# Redesigning an antibody against a helix-turn-helix regulator

The target is a helix-turn-helix transcriptional regulator from Eubacteriales: MNVGQVIREKRLAKNMTQQELADRVQITQSMLCQIERGSKIPTILLAWEIAKVLDFELNDYVSEKS

The starting antibody Fv, numbered sequentially along each chain: VH: EVQLVESGGGLMRPGGSLKLSCAASGFTFSDYLMSWVRQTPEKRLEWVAYILPDEDTTYYADTEKGRFTISRDNAKNTLYLQLSSLKIEDTAMYYCVREDTDTDETDYWGQGTSVTVSS VL: DIKMTQSPSSMYASLGERVTFTCKASQDIIKILSWFQQRPGKSPKTLIYRASKLEDGVPSRFSGSGSGQDYSLTISSLEYEDMGVYFCLQTYNIHDTFGGGTKLELK

Computed backbone of the complex, before any changes:
């Protein structure tokens, strides 16, 4: 499971909309959609900001990229 | 009331071109991912393309091999699909489809516009 | 691409019968799966999203379940208006894929 797929799973588990998460980390909904669907890889800083909002540890999932 | 109305289908020869349109109403069009999905004569559903709300980010199924172009005009609440280099296997009912990416719901389908490609 | 395999391809069932359709994904799609009904001569209509959430206006006899790669749609008591073809769809990755459909016919 890549980082975008983890982000999507964690966001849905919190019943959070893409727009809501995108606003919190100051990106567009379209950018978040691309990240979640795996067409863009977020920067390490952005991934860390998303992980903080969604309350998970980024290090647990970095090695699961496939 | 959400409405999606497709138009522009027709009977074409192989190698021809058509531009399909989908007029959207009853919702904030610019908030939604919009897709084209087609149904073959064998009744199989095939995703063709989608376009994100930004009007710039597009994705296509591998089967059309660059022959189709999806676009949207958020100011006109209209989705488009340019079909080029048509083949007999492109014969299908073409549907305009709305996706709510916030809920991961594919929630509204138009009534379709028919494209028939025959020699 | 994620392959979606529906089974059975068709079935016959009687009114009042409980019927179940299955959809198998070639990888984990974390419940990002929708079910659609297509009645004869109509466009598809959404029944279920996110594997188990019922679309507004859909009768409560429809339910969805599953996780990982394995998903199912159940009609608790078949009515004759339920005739048609049922499709699953994954929108998990950038390439959406549909299952091949299950045709439901009355005996």

Every structure and binding outcome here is predicted, not measured.

## Round 1: light I30K

Light I30, in CDR-L1, rests against target E9. The sequence containing I30K is predicted to bind more loosely than the starting design, our first template. Lysine might seem a natural partner for glutamate, but no reliable pose emerges to show a pairing. Isoleucine's nonpolar surface may be more useful here.

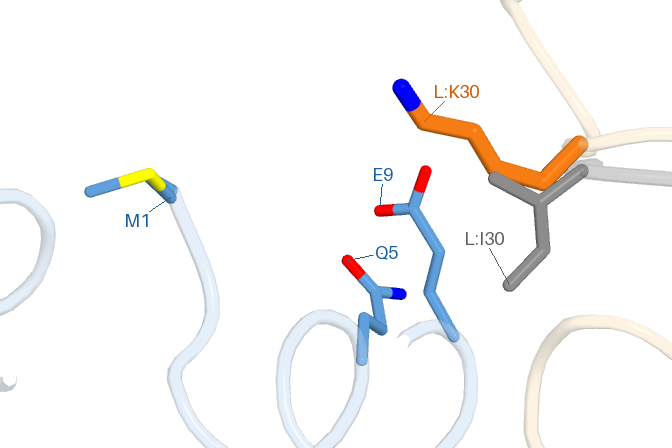
Light I30K near target M1, Q5 and E9, with the old side chain gray, the new one orange and target residues blue. Only one of the repeated predictions is pictured each time, with dashes for its possible hydrogen bonds; the text counts only contacts that most of the models share.

## Round 2: heavy Y50F + L52I

In CDR-H2, heavy Y50 lies against target R37 and hydrogen-bonds to it, while L52 covers target S30, C33 and Q34. Together, the substitutions presumably make the binder inferior to the template in predicted binding. The pose is uncertain. Phenylalanine lacks tyrosine's hydroxyl and isoleucine branches closer to the backbone, so either could be responsible.

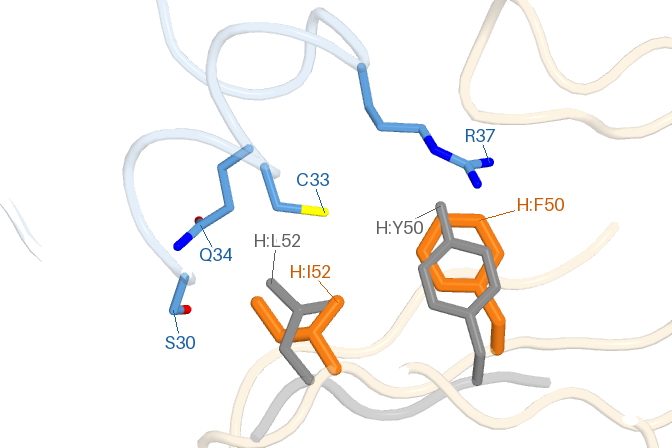
Heavy Y50F + L52I beside target S30, C33, Q34 and R37.

## Round 3: heavy L33F + Y50L, light I30K + Y92F

Heavy L33 grazes target C33 and R37, heavy Y50 holds R37, and light I30 meets E9. Light Y92 hydrogen-bonds to target Q5 and, through its backbone, R8. This set is expected to lower affinity. The model cannot place the variant convincingly. I30K was already unfavorable alone, so little can be concluded about the others.

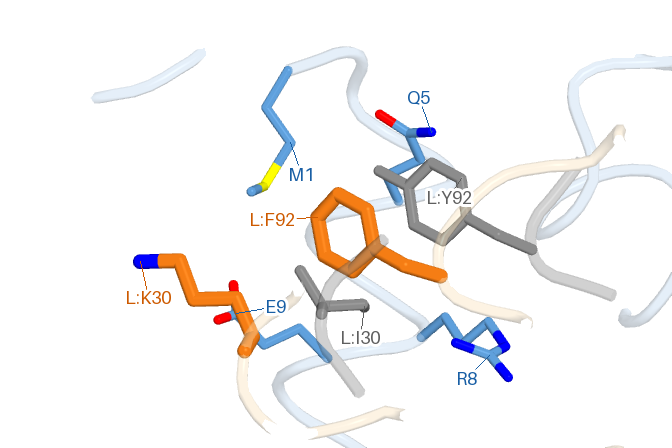
Light Y92F + I30K with target M1, Q5, R8 and E9.

## Round 4: heavy L33E + E99D, light I32Q + N93K

Heavy E99 forms a salt bridge with target R37, and light I32 sits against target R8 and L12. Heavy L33 and light N93 only skim the target, both near R37. The prediction is that these changes probably impair binding. With no trustworthy pose, the suspects include aspartate's shorter reach, lost hydrophobic packing and a lysine placed near arginines.

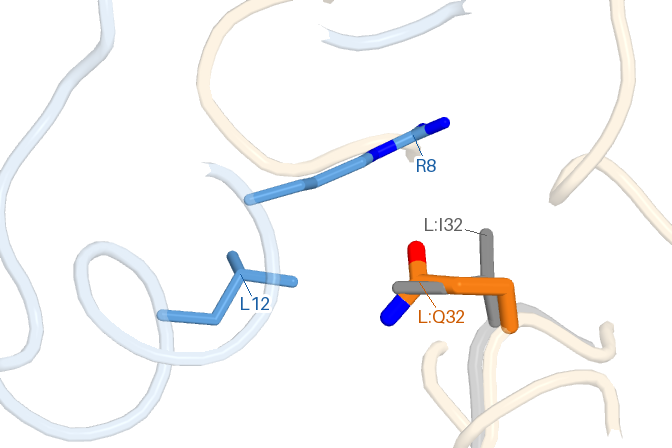
Light I32Q, laid onto the earlier design's pose, near target R8 and L12.

## Round 5: heavy D31N

Heavy D31, in CDR-H1, just brushes target Q29. Should the binder carry D31N, its predicted affinity will hold about steady. Asparagine makes the same faint contact, suggesting that the charge matters little here. The template stays as it is.

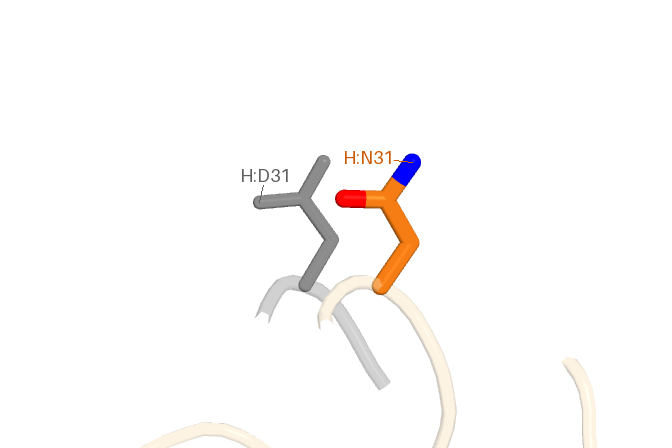
Heavy D31N, with no target residue close enough to draw.

## Round 6: light I30L + R50Q

Light I30 contacts target E9, and light R50, in CDR-L2, leans on target L12. The sequence containing both substitutions is predicted to bind more loosely. Its pose is unresolved. Leucine changes the branching, while glutamine shortens the side chain and drops its charge, so either may fit the target's helix less well.

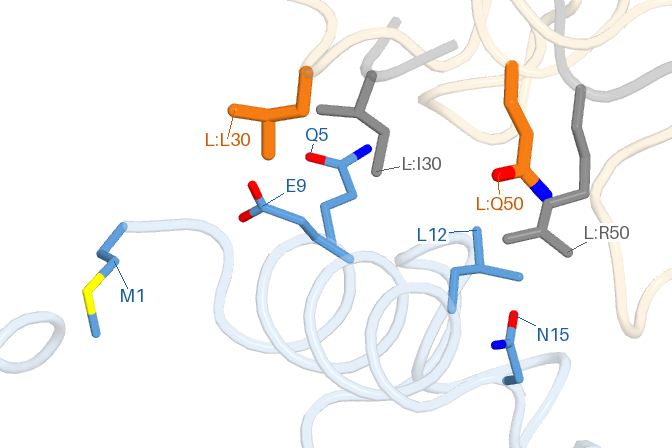
Light I30L + R50Q facing target M1, Q5, E9, L12 and N15.

## Round 7: heavy L52Q + T101E, light I32Y + T91E

Heavy L52 covers the target patch around C33, and heavy T101 hydrogen-bonds to target Q18 and Q29. Light I32 touches target R8 and L12, while light T91's backbone bonds to R8. In modelled binding, the variant presumably falls below the template. No dependable pose results. Larger side chains may crowd these close contacts, though no single culprit stands out.

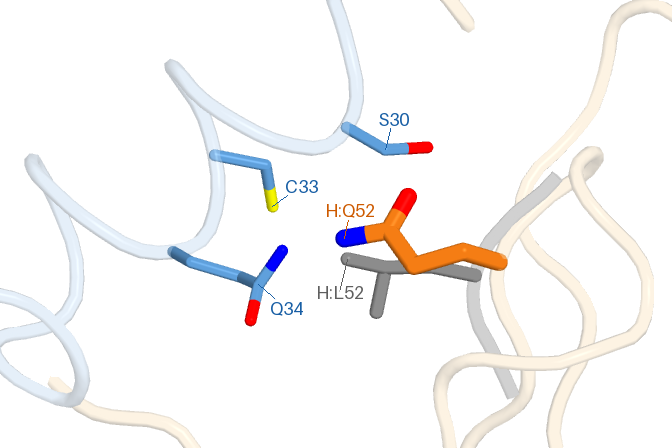
Heavy L52Q, laid onto the earlier design's pose, by target S30, C33 and Q34.

## Round 8: heavy L52A + D54I + E99D, light I94L

Heavy L52 and D54 both meet target S30, heavy E99 pairs with target R37, and light I94 lies against R37 and S39. These substitutions are expected to lower affinity. The pose is again doubtful. Alanine would leave much of leucine's patch uncovered, and aspartate may not reach R37, but neither is tested alone.

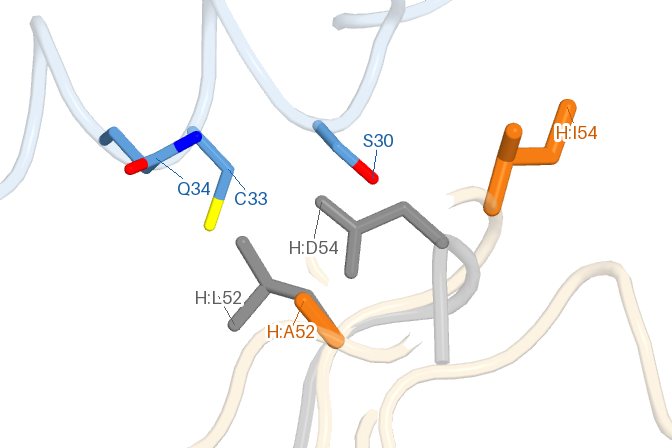
Heavy D54I + L52A, laid onto the earlier design's pose, near target S30, C33 and Q34.

## Round 9: heavy D102S

Heavy D102, in CDR-H3, touches target T17 and hydrogen-bonds to Q29 and the backbone of Q18 and Q19. Its own backbone bonds to target R11. By prediction, D102S probably improves binding, and it joins the template.

Serine keeps the R11, T17 and Q18 contacts but gives up Q19 and Q29, so contacts alone don't explain the gain. A small neutral hydroxyl may cost less to bury than a carboxylate.

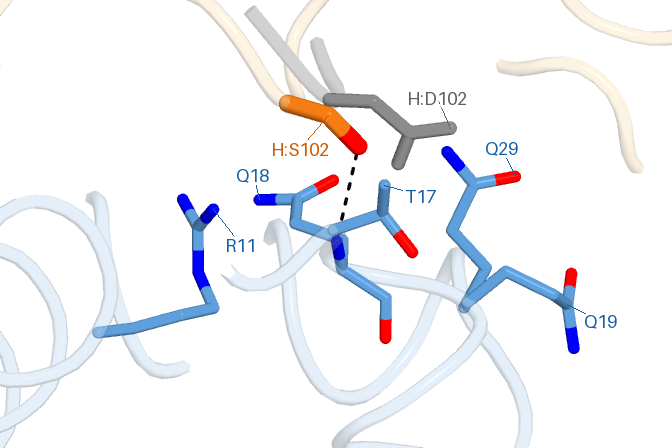
Heavy D102S among target R11, T17, Q18, Q19 and Q29.

## Round 10: light N93G + I94T

In CDR-L3, light N93 grazes target R8 and R37, while I94 rests on R37 and S39. Should the binder carry both substitutions, its predicted affinity will rise. The pair is carried forward.

The backbones of light G93 and T91 now hydrogen-bond to target R37. Light T94 bonds to R37's backbone and to S39, which loses its bond with heavy Y59. Glycine may let the loop settle while threonine adds a polar partner, but their contributions can't be separated.

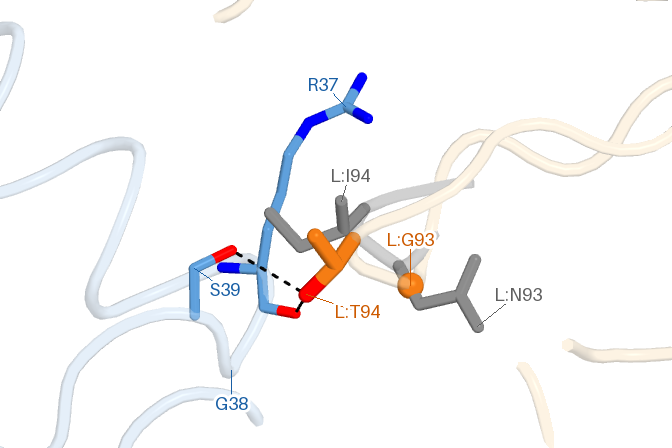
Light N93G + I94T against target R37, G38 and S39.

## Round 11: heavy T57S, light Y92V

Heavy T57 touches target Q34. Light Y92 lies on target Q5 and hydrogen-bonds to both Q5 and R8. The sequence containing T57S + Y92V is predicted to bind more tightly and becomes the template.

Heavy S57 gains a hydrogen bond to Q34, while light V92 keeps only the Q5 packing. Heavy Y59 regains target S39, though heavy L52 and T101 slip off C33. The smaller side chains may allow a better overall seating.

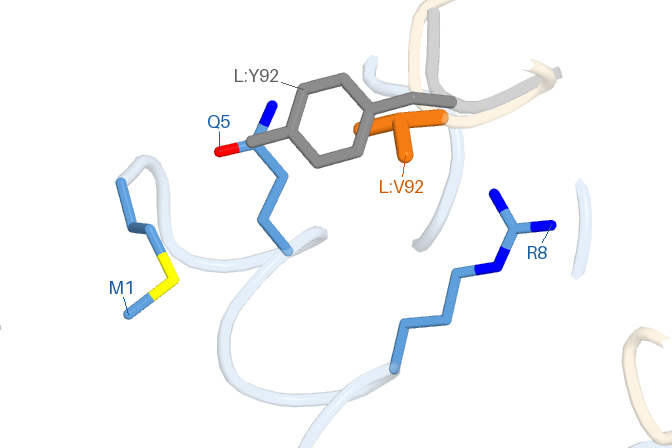
Light Y92V near target M1, Q5 and R8.

## Round 12: heavy L33P + D54G + D104E, light R50Q

Heavy L33 skims target C33 and R37, and heavy D54 contacts S30. Heavy D104 forms salt bridges with target R8 and R11 and, like light R50, touches L12. In predicted binding, this variant is presumably far inferior to the template.

Heavy P33 and G54 make no lasting contact, and light Q50 hardly reaches L12. Heavy E104 keeps the salt bridges but approaches the like-charged target E36, while heavy S102 loses its bonds to R11 and Q18. Repulsion and disturbed loops could both contribute.

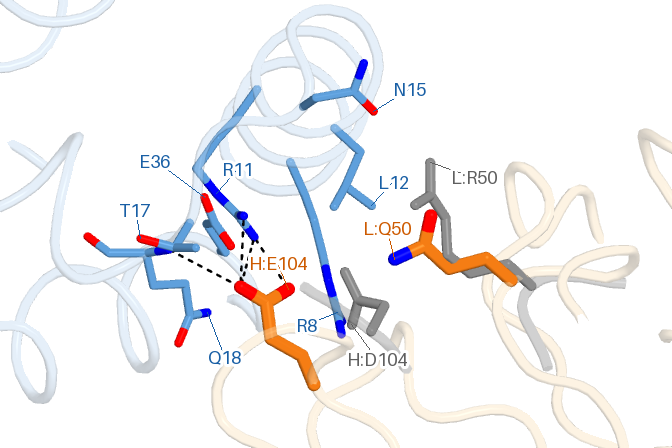
Heavy D104E and light R50Q with target R8, R11, L12, Q18 and E36.

## Round 13: light H95Y

Light H95 has only glancing contact with target R37. H95Y is expected to leave affinity essentially intact and is not kept. Tyrosine stays just as peripheral, which probably explains the indifference, although heavy L52 recovers its contact with target C33.

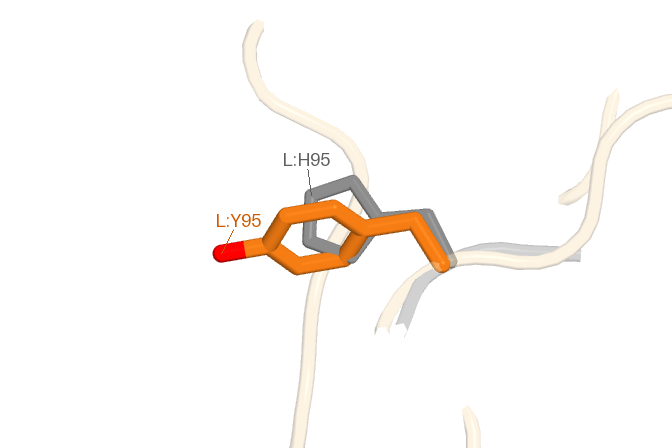
Light H95Y, with no target residue near enough to show.

## Round 14: heavy P53N, light H95Y

Heavy P53 brushes target S30, and light H95 brushes R37. The model says the pair probably makes little difference to binding, so the template stands. Heavy N53 only skims target Q29 and S30, and light Y95 remains marginal. Small gains nearby, such as heavy Y59 meeting target Q34, apparently add little.

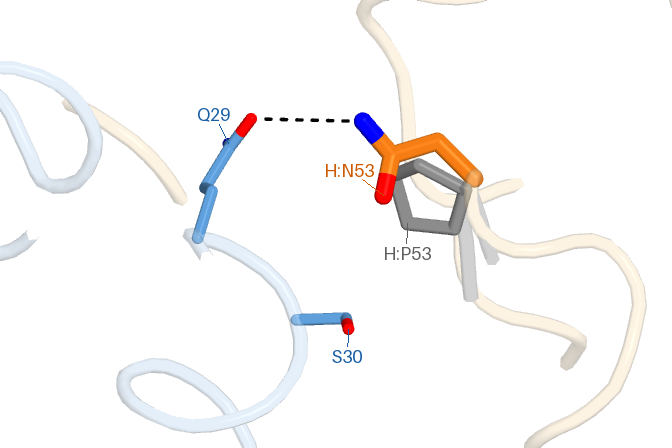
Heavy P53N beside target Q29 and S30.

## Round 15: heavy D31N + P53N + T106V, light S52D

In this template, heavy D31 makes a backbone hydrogen bond to target Q29, and heavy P53 grazes S30. Heavy T106 and light S52 have no consistent target contact. Should the binder carry all four substitutions, its predicted affinity will rise, and they are kept.

Heavy N53 now hydrogen-bonds to Q29 as N31 lets go, while heavy V106 and light D52 stay off the target. D31N and P53N looked neutral in earlier settings, so the gain may depend on their combination or on indirect effects of the other two.

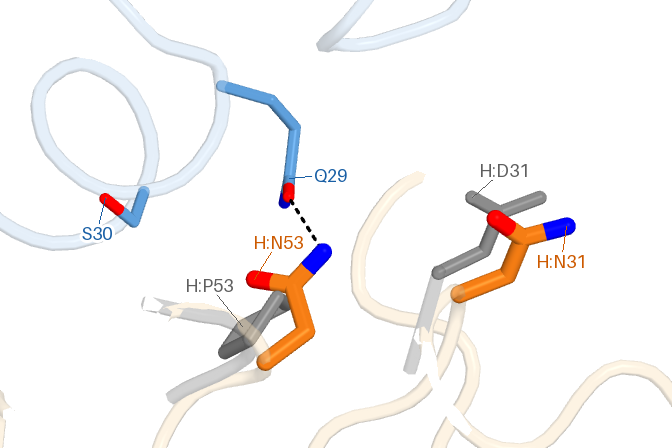
Heavy P53N + D31N near target Q29 and S30.

## What this target wants

The best design comes from round 15, with a confidently modelled interface and far better predicted binding than the start: VH: EVQLVESGGGLMRPGGSLKLSCAASGFTFSNYLMSWVRQTPEKRLEWVAYILNDEDSTYYADTEKGRFTISRDNAKNTLYLQLSSLKIEDTAMYYCVREDTSTDEVDYWGQGTSVTVSS VL: DIKMTQSPSSMYASLGERVTFTCKASQDIIKILSWFQQRPGKSPKTLIYRADKLEDGVPSRFSGSGSGQDYSLTISSLEYEDMGVYFCLQTVGTHDTFGGGTKLELK

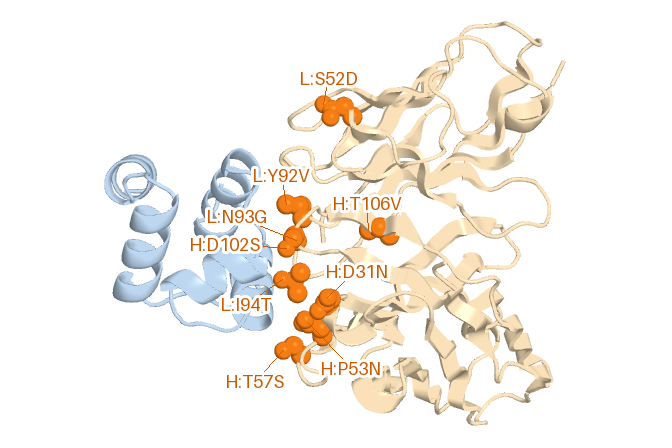
The final complex, with the target pale blue, the binder pale orange and side chains that differ from the start as orange spheres.

The predictions favor surrounding target R37 with the acids heavy E99 and light D96, the heavy Y50 ring, and backbone hydrogen bonds from light G93 and T94. Target R8 is met by heavy D104 and the backbone of light T91 and V92.

They also favor branched hydrophobic residues at light 30, 32 and 92 along the target's first helix, and leucine at heavy 52 over target S30, C33 and Q34. Compact polar side chains at heavy 53, 57, 101 and 102 suit the target's glutamines, with serine preferred to aspartate at 102.

The clearest thing to avoid is lysine at light 30. Shortening heavy E99, lengthening heavy D104, or replacing heavy Y50, heavy L52, light I32 or light R50 also looks risky, though those changes were only tried in combination.